Designing a minibinder against a dinitrogenase iron-molybdenum cofactor biosynthesis domain-containing protein

The target, from Syntrophobacteraceae, has this sequence: MPETTMPFEEGFLKVAIPRFGPDIAPHFATAPEILLCVVHKGRVRLRMPLDVAQQGMQQKLEKVLALGVQVFICGAIEERARVFLERRGIRVLTDRSGPVAEIVRRFALEEGTKKPPSPRPTL

The binder starts as: MDFLLKLLKLLEKIAKEQKKPEAYELAKKYIEEMEKGKGSFNDEVFDHFNKIFEVLAQGASNKELIAMMNFIIDLEKVIEEEKAKQ

This is the structural model for those sequences.
């Protein structure tokens, strides 16, 4: 194993979630907002909605990278966008739906427990 | 306690400089509440800073957004240190 316990031990994760109003966006490319979060020890410590309605998909991806996002939680996402993020070390969790508040709260709780890496969700 | 007040006053100044009256008024309100002894190290504190940052994030540059995230990270570290003394 690598010599360090990854983000859980140092504790903070920067998370980005494309959304439509209160719900995760069904499709990343057309999402008008991205919710930028900081998660620590099972809790969501920051939520900042970012207006990206005027940005194309590539601009949204570059913004996610520039902000140092570590985890991207989305609904449907184009293969090329997912690969772009994953090649740059970002964990991409796809095919989520429903209220963003519940999705990020659940994610924070799961990361706050000591869990082995989960298999990737099936598309 | 005086650390949280110092941080709120910094955000009040930033909100004024950025001409964001909603964030300025929120910071001013929370400063007043804290000076009356209502502040505490709990999740309500994060809710207060989050409400200010929701406004400040509008039109913010990537550099400013990164600074807001780092602010919250630093705040959490300080709160954890204060809890460990209790």
């Amino acid at each position: 194993m690598p010599e360090t316990t990854m983000p859980f031990e140092e504790g903070f994760l920067k998370v980005a979630i494309p959304r439509f109003g209160p719900d995760i966006a069904p499709h990343f490319a057309t999402a008008p907002e991205i919710l930028l979060c900081v998660v620590h020890k099972g809790r969501v410590r920051l939520r900042m909605p970012l207006d990206v309605a005027q940005q194309g998909m590539q601009q949204k991806l570059e913004k996610v990278l520039a902000l140092g996002v570590q985890v991207f939680i989305c609904g449907a996402i184009e293969e090329r966008a997912r690969v772009f993020l994953e090649r740059r070390g970002i964990r991409v969790l796809t095919d989520r739906s429903g209220p963003v508040a519940e999705i990020v709260r659940r994610f924070a709780l799961e990361e706050g427990t000591k869990k082995p890496p989960s298999p990737r969700p099936t598309l | 306690m005086d650390f949280l007040l110092k941080l709120l006053k910094l955000l009040e100044k930033i909100a004024k400089e950025q001409k964001k009256p909603e964030a300025y008024e929120l910071a001013k309100k929370y400063i007043e509440e804290m000076e009356k002894g209502k502040g505490s190290f709990n999740d309500e504190v994060f809710d207060h800073f989050n409400k200010i940052f929701e406004v400040l994030a509008q039109g913010a540059s990537n550099k400013e957004l990164i600074a807001m995230m780092n602010f919250i990270i630093d705040l959490e570290k300080v709160i954890e240190e204060e809890k460990a003394k209790q």

All structures and outcomes here come from computed predictions rather than measurements.

Would a binder with Met68 to Tyr and Glu76 to Thr be predicted to outcompete the starting design? Yes, plausibly it would. In the binder's fourth helix, Tyr68 rests against target Met48 as methionine did. Thr76 gives up a hydrogen bond to target His40 and a salt bridge to Arg45, but still touches Phe12 and His40. A compact side chain may suit that spot, though either replacement could be responsible. Both enter the parent sequence, the best design so far, on which the next step builds.

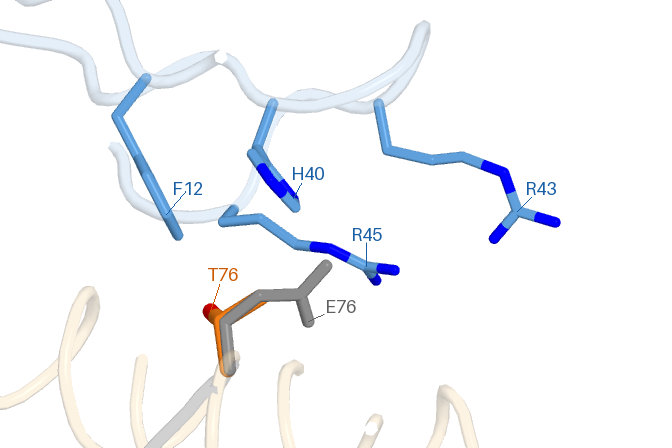
Glu76 to Thr beside target Phe12, His40, Arg43 and Arg45, with the old side chain gray, the new one orange and target residues blue. In every panel, a dashed line is a polar contact in that particular model; only those that persist from model to model count as bonds in the text.

After Glu54 to Ala and Ile66 to Leu, is the binder expected to bind more or less avidly? Apparently neither, so the parent sequence stays. Position 54, in the third helix, goes from leaning on target Pro49 to merely grazing it and Arg47. Leu66, similarly hydrophobic to isoleucine, still meets target Leu67.

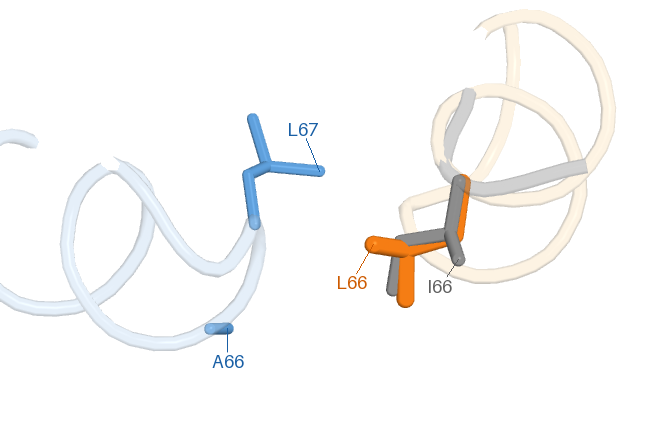
Ile66 to Leu beside target Ala66 and Leu67.

Is predicted binding preserved with Ile66 to Leu and Asn70 to Asp? Yes, essentially, and neither is adopted. Leu66 again covers target Leu67. Asn70 only brushed target Lys14, and Asp70, despite its negative charge, forms no lasting partnership with that lysine.

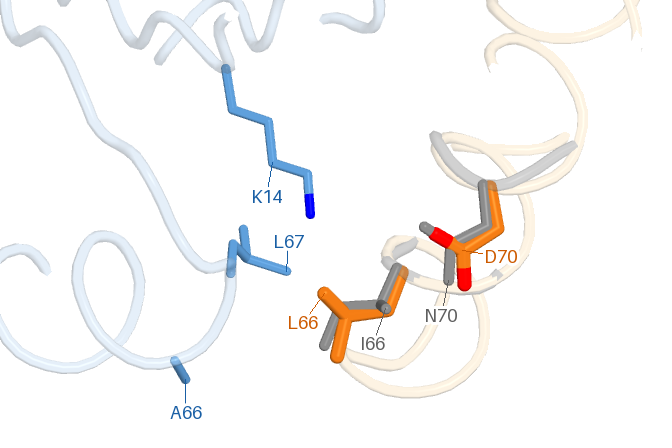
Ile66 to Leu and Asn70 to Asp, with target Lys14, Ala66 and Leu67.

Could you tell me whether Leu7 to Pro with Asn62 to Asp loses or gains predicted affinity? It gains, and both join the parent sequence. In the fourth helix, Asp62 turns a hydrogen bond with target Lys63 into a salt bridge while staying against Leu67. Charge pairing is the likely reason, since position 7, in the first helix, touches the target neither before nor after, but the two are not tested apart.

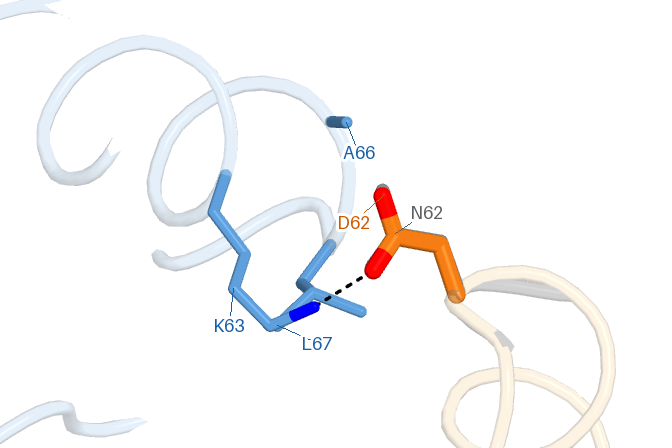
Asn62 to Asp beside target Lys63, Ala66 and Leu67.

Do Phe41 to Leu and Asp74 to Lys disrupt the modelled association? Yes, severely, and both are dropped. Neither original residue holds the target, and Lys74 only skims target Leu46. Yet the binder shifts: its Asn50 loses a hydrogen bond to the backbone of target Arg47, its Phe53 leaves target Leu46, and its Asp62 leaves target Leu67. The contacts do not reveal why it moves.

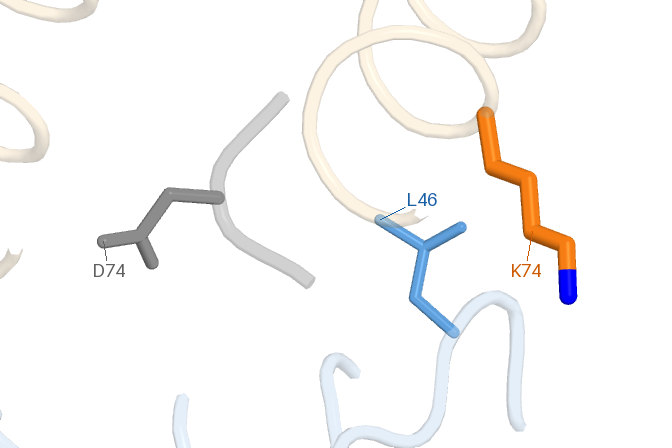
Asp74 to Lys near target Leu46, with the old binder laid onto the new pose.

Would Val45 to Ile with Ile66 to Leu be expected to outcompete the parent sequence? Plausibly not; they look evenly matched, and the parent stays. Binder position 45, in the third helix, makes no regular target contact with either side chain, and Leu66 keeps its place on target Leu67.

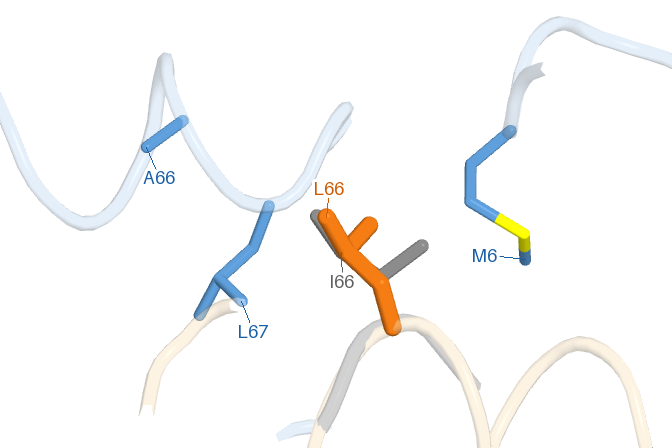
Ile66 to Leu with target Met6, Ala66 and Leu67.

After Phe53 to Ala and Glu54 to Trp, is predicted binding more or less avid? Much less, it seems, so neither is kept. The Phe53 ring spans target Leu46 and Met48, whereas alanine reaches only Met48, and binder Met69 also loses Leu46. Trp54 settles on target Pro49, which glutamate hardly touched. Uncovering the hydrophobic Leu46 is a plausible cause.

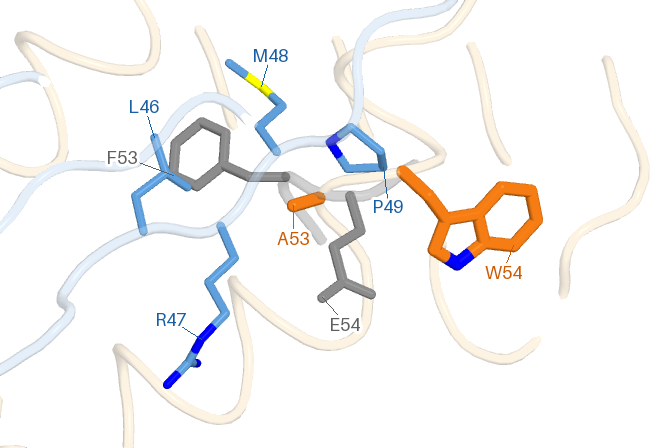
Phe53 to Ala and Glu54 to Trp, with target Leu46, Arg47, Met48 and Pro49.

Is modelled binding preserved with Phe46 to Thr and Phe53 to His? No, it is sharply reduced, and the parent sequence stands. These third-helix rings lay against target Arg45 and against Leu46 and Met48, respectively; their smaller, more polar successors hold nothing steadily. The binder shifts, parting its Asn50 from the target Arg47 backbone and its Thr76 from target His40. One or both rings probably help seat the helix.

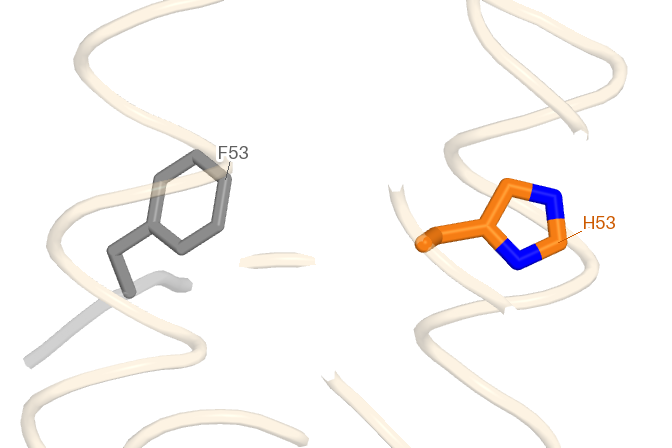
Phe53 to His, with the old binder laid onto the new pose.

Does Ile66 to Leu with Thr76 to Ala lose or gain predicted affinity? It loses, and is set aside. Leu66 still meets target Leu67 and has been harmless in earlier steps, which points to Ala76. Alanine keeps target Phe12 but seems too short to reach His40 as threonine does.

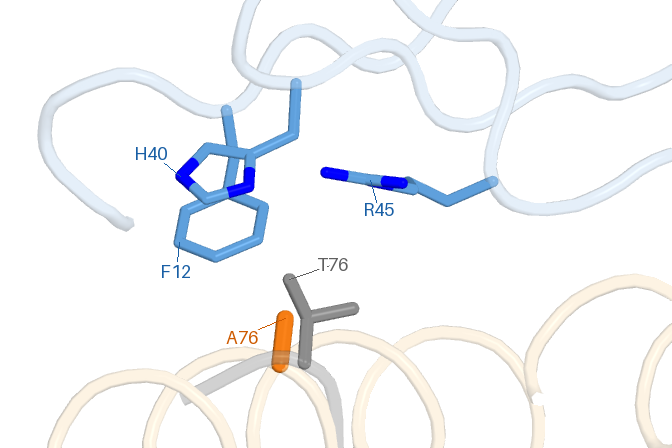
Thr76 to Ala beside target Phe12, His40 and Arg45.

Are Asn50 to Phe and Lys77 to Ser predicted to disrupt association? Yes, and both are discarded. Asn50, in the third helix, hydrogen-bonds to the backbone of target Arg45 and Arg47 along a strand. Phenylalanine lies on the same stretch, but its ring cannot make those bonds. Ser77 only grazes target Phe8 and Phe12, where lysine rested on Phe12. Either loss could matter.

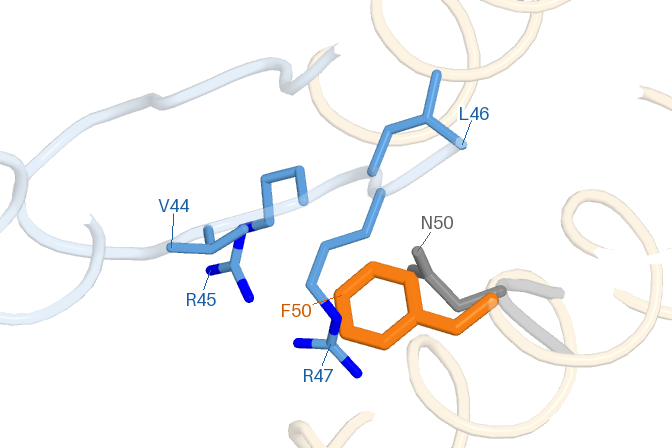
Asn50 to Phe beside target Val44, Arg45, Leu46 and Arg47.

Would Glu54 to Trp with Lys77 to Val outcompete the parent sequence in the prediction? Plausibly not; they come out about level, and the parent remains. Trp54 spreads over target Arg19, Leu35, Arg47 and Pro49, Val77 retains target Phe12, and binder Ile72 picks up target Val38, all without evident benefit. Since Trp54 is tolerated here, Ala53 looks the likelier cause of their earlier joint loss.

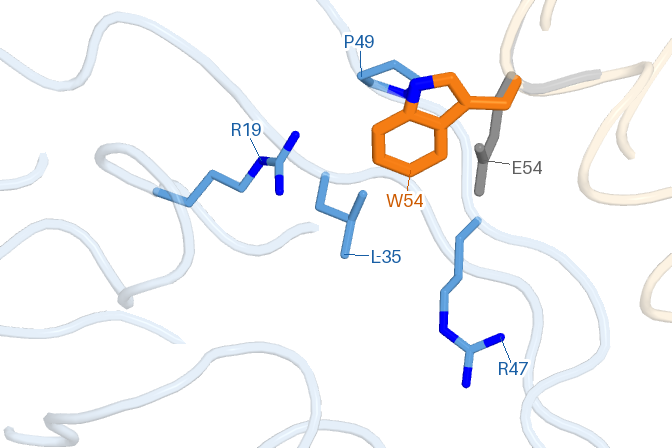
Glu54 to Trp with target Arg19, Leu35, Arg47 and Pro49.

After Asp62 to His and Ile73 to His, is the modelled binding more or less avid? Less avid, it seems, and neither is retained. His62 touches target Lys63, Ala66 and Leu67 but forms no salt bridge. His73 keeps isoleucine's contact with target Phe12 and adds Phe8 and a hydrogen bond to the Glu9 backbone. The lost charge pair may outweigh these additions, or a polar ring may suit Phe12 poorly.

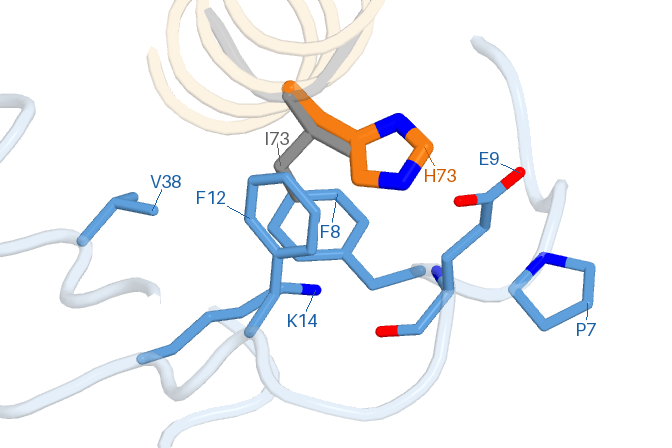
Ile73 to His with target Phe8, Glu9, Phe12, Lys14 and Val38.

Is predicted binding preserved with Leu65 to Ala and Thr76 to Leu? No, it falls steeply, so the parent sequence stays. The binder takes a different pose, in which neither new residue holds the target. Leu65 had nestled among target Met48, Leu50 and Leu67, and Thr76 against Phe12 and His40. Emptying the first site or crowding the second could unseat the fourth helix.

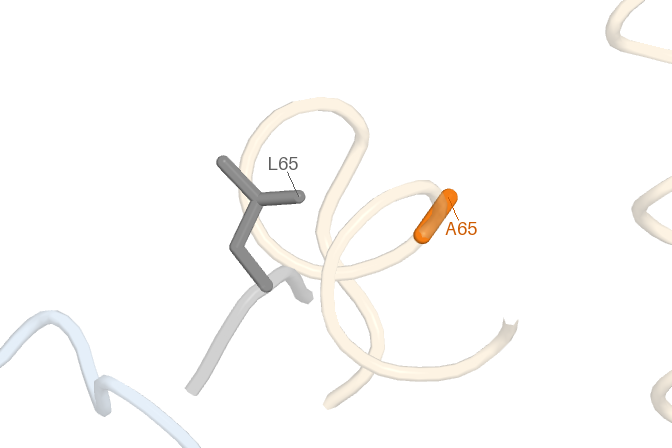
Leu65 to Ala, with the old binder laid onto the new pose.

Can you say whether Glu54 to Arg with Thr76 to Phe loses or gains computed affinity? It loses, and is not carried forward. Arg54 leans on target Pro49. Phe76 keeps target Phe12 but trades His40 for Arg45; binder Asp43 loses its salt bridge to that arginine, while binder Glu80 gains contact with target His40 and Lys41. The bulky ring may disturb Arg45, though Arg54 could contribute by bringing positive charge near target Arg47.

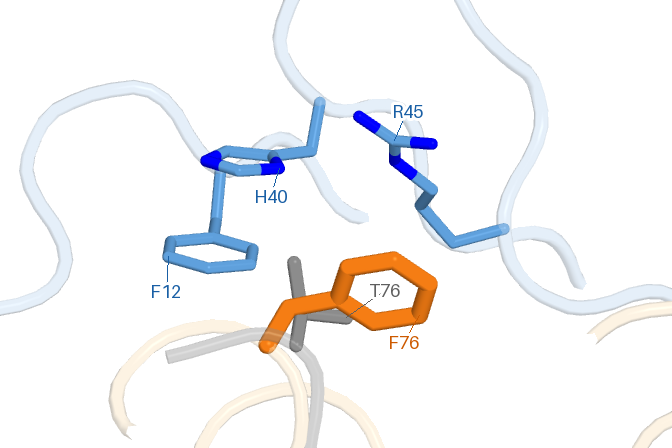
Thr76 to Phe beside target Phe12, His40 and Arg45.

Do Lys13 to Glu and Asp74 to Lys disrupt the predicted association? No, it appears unaffected, and the parent sequence is retained. Neither position engages the target before or after. With Lys74 tolerated here, suspicion for the earlier collapse falls on Phe41 to Leu, in a binder loop, perhaps through an effect on the binder's own fold.

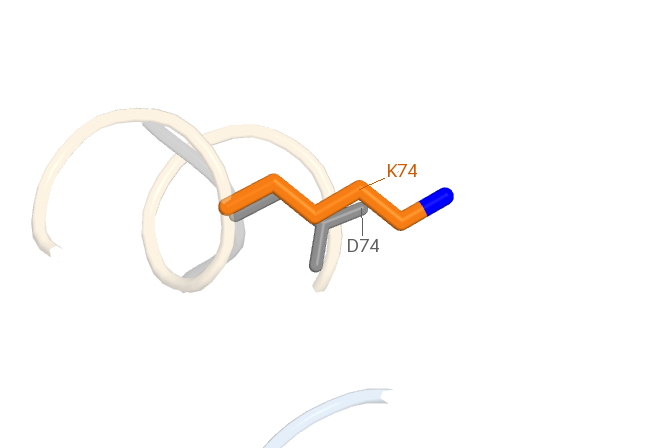
Asp74 to Lys, with no target residue close enough to draw.

Would Asp62 to Phe with Tyr68 to Gln be predicted to outcompete the parent sequence? No, plausibly it would lose by a wide margin, and both are dropped. Phe62 lies against target Lys63, Ala66 and Leu67 without the salt bridge, and polar Gln68 still touches target Met48. Binder Leu65 loses target Leu67, and binder Met69 loses target Leu36. Lost charge pairing and looser hydrophobic packing may both contribute.

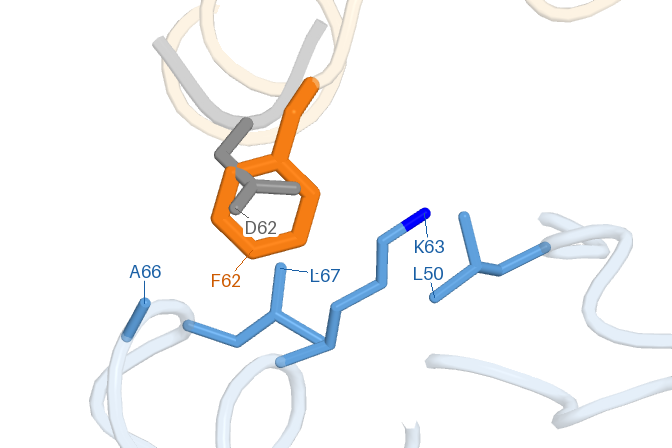
Asp62 to Phe beside target Leu50, Lys63, Ala66 and Leu67.

The best design overall carries Leu7 to Pro, Asn62 to Asp, Met68 to Tyr and Glu76 to Thr. It is predicted to bind far better than the start, through a confidently modelled interface: MDFLLKPLKLLEKIAKEQKKPEAYELAKKYIEEMEKGKGSFNDEVFDHFNKIFEVLAQGASDKELIAYMNFIIDLTKVIEEEKAKQ

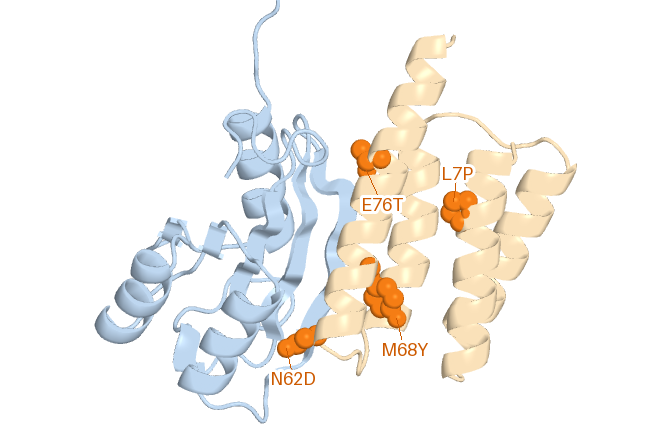
The final complex, with the target pale blue, the binder pale orange and side chains that differ from the start as orange spheres.

The predictions favor a binder that covers the target's hydrophobic patch at Leu46, Met48, Leu50 and Leu67 with substantial nonpolar side chains: Phe53, Leu65, Met69 and Tyr68, with isoleucine or leucine at 66. Around it, they favor binder Asp62 pairing with target Lys63, Asn50 bonding to the target's strand backbone, Phe46 on target Arg45, and Asp43 pairing with target Arg43 and Arg45. Near target Phe12, the favored design has Ile73, Lys77 and a compact Thr76 that also reaches His40.

Because replacements come in pairs, individual roles remain inferences. Still, the predictions argue against shrinking binder positions 46, 53 or 65, removing the hydrogen bonding at 50 or the negative charge at 62, putting alanine or a bulky residue at 76, and replacing Phe41. Extra contact alone, as at binder position 54, brings no predicted gain.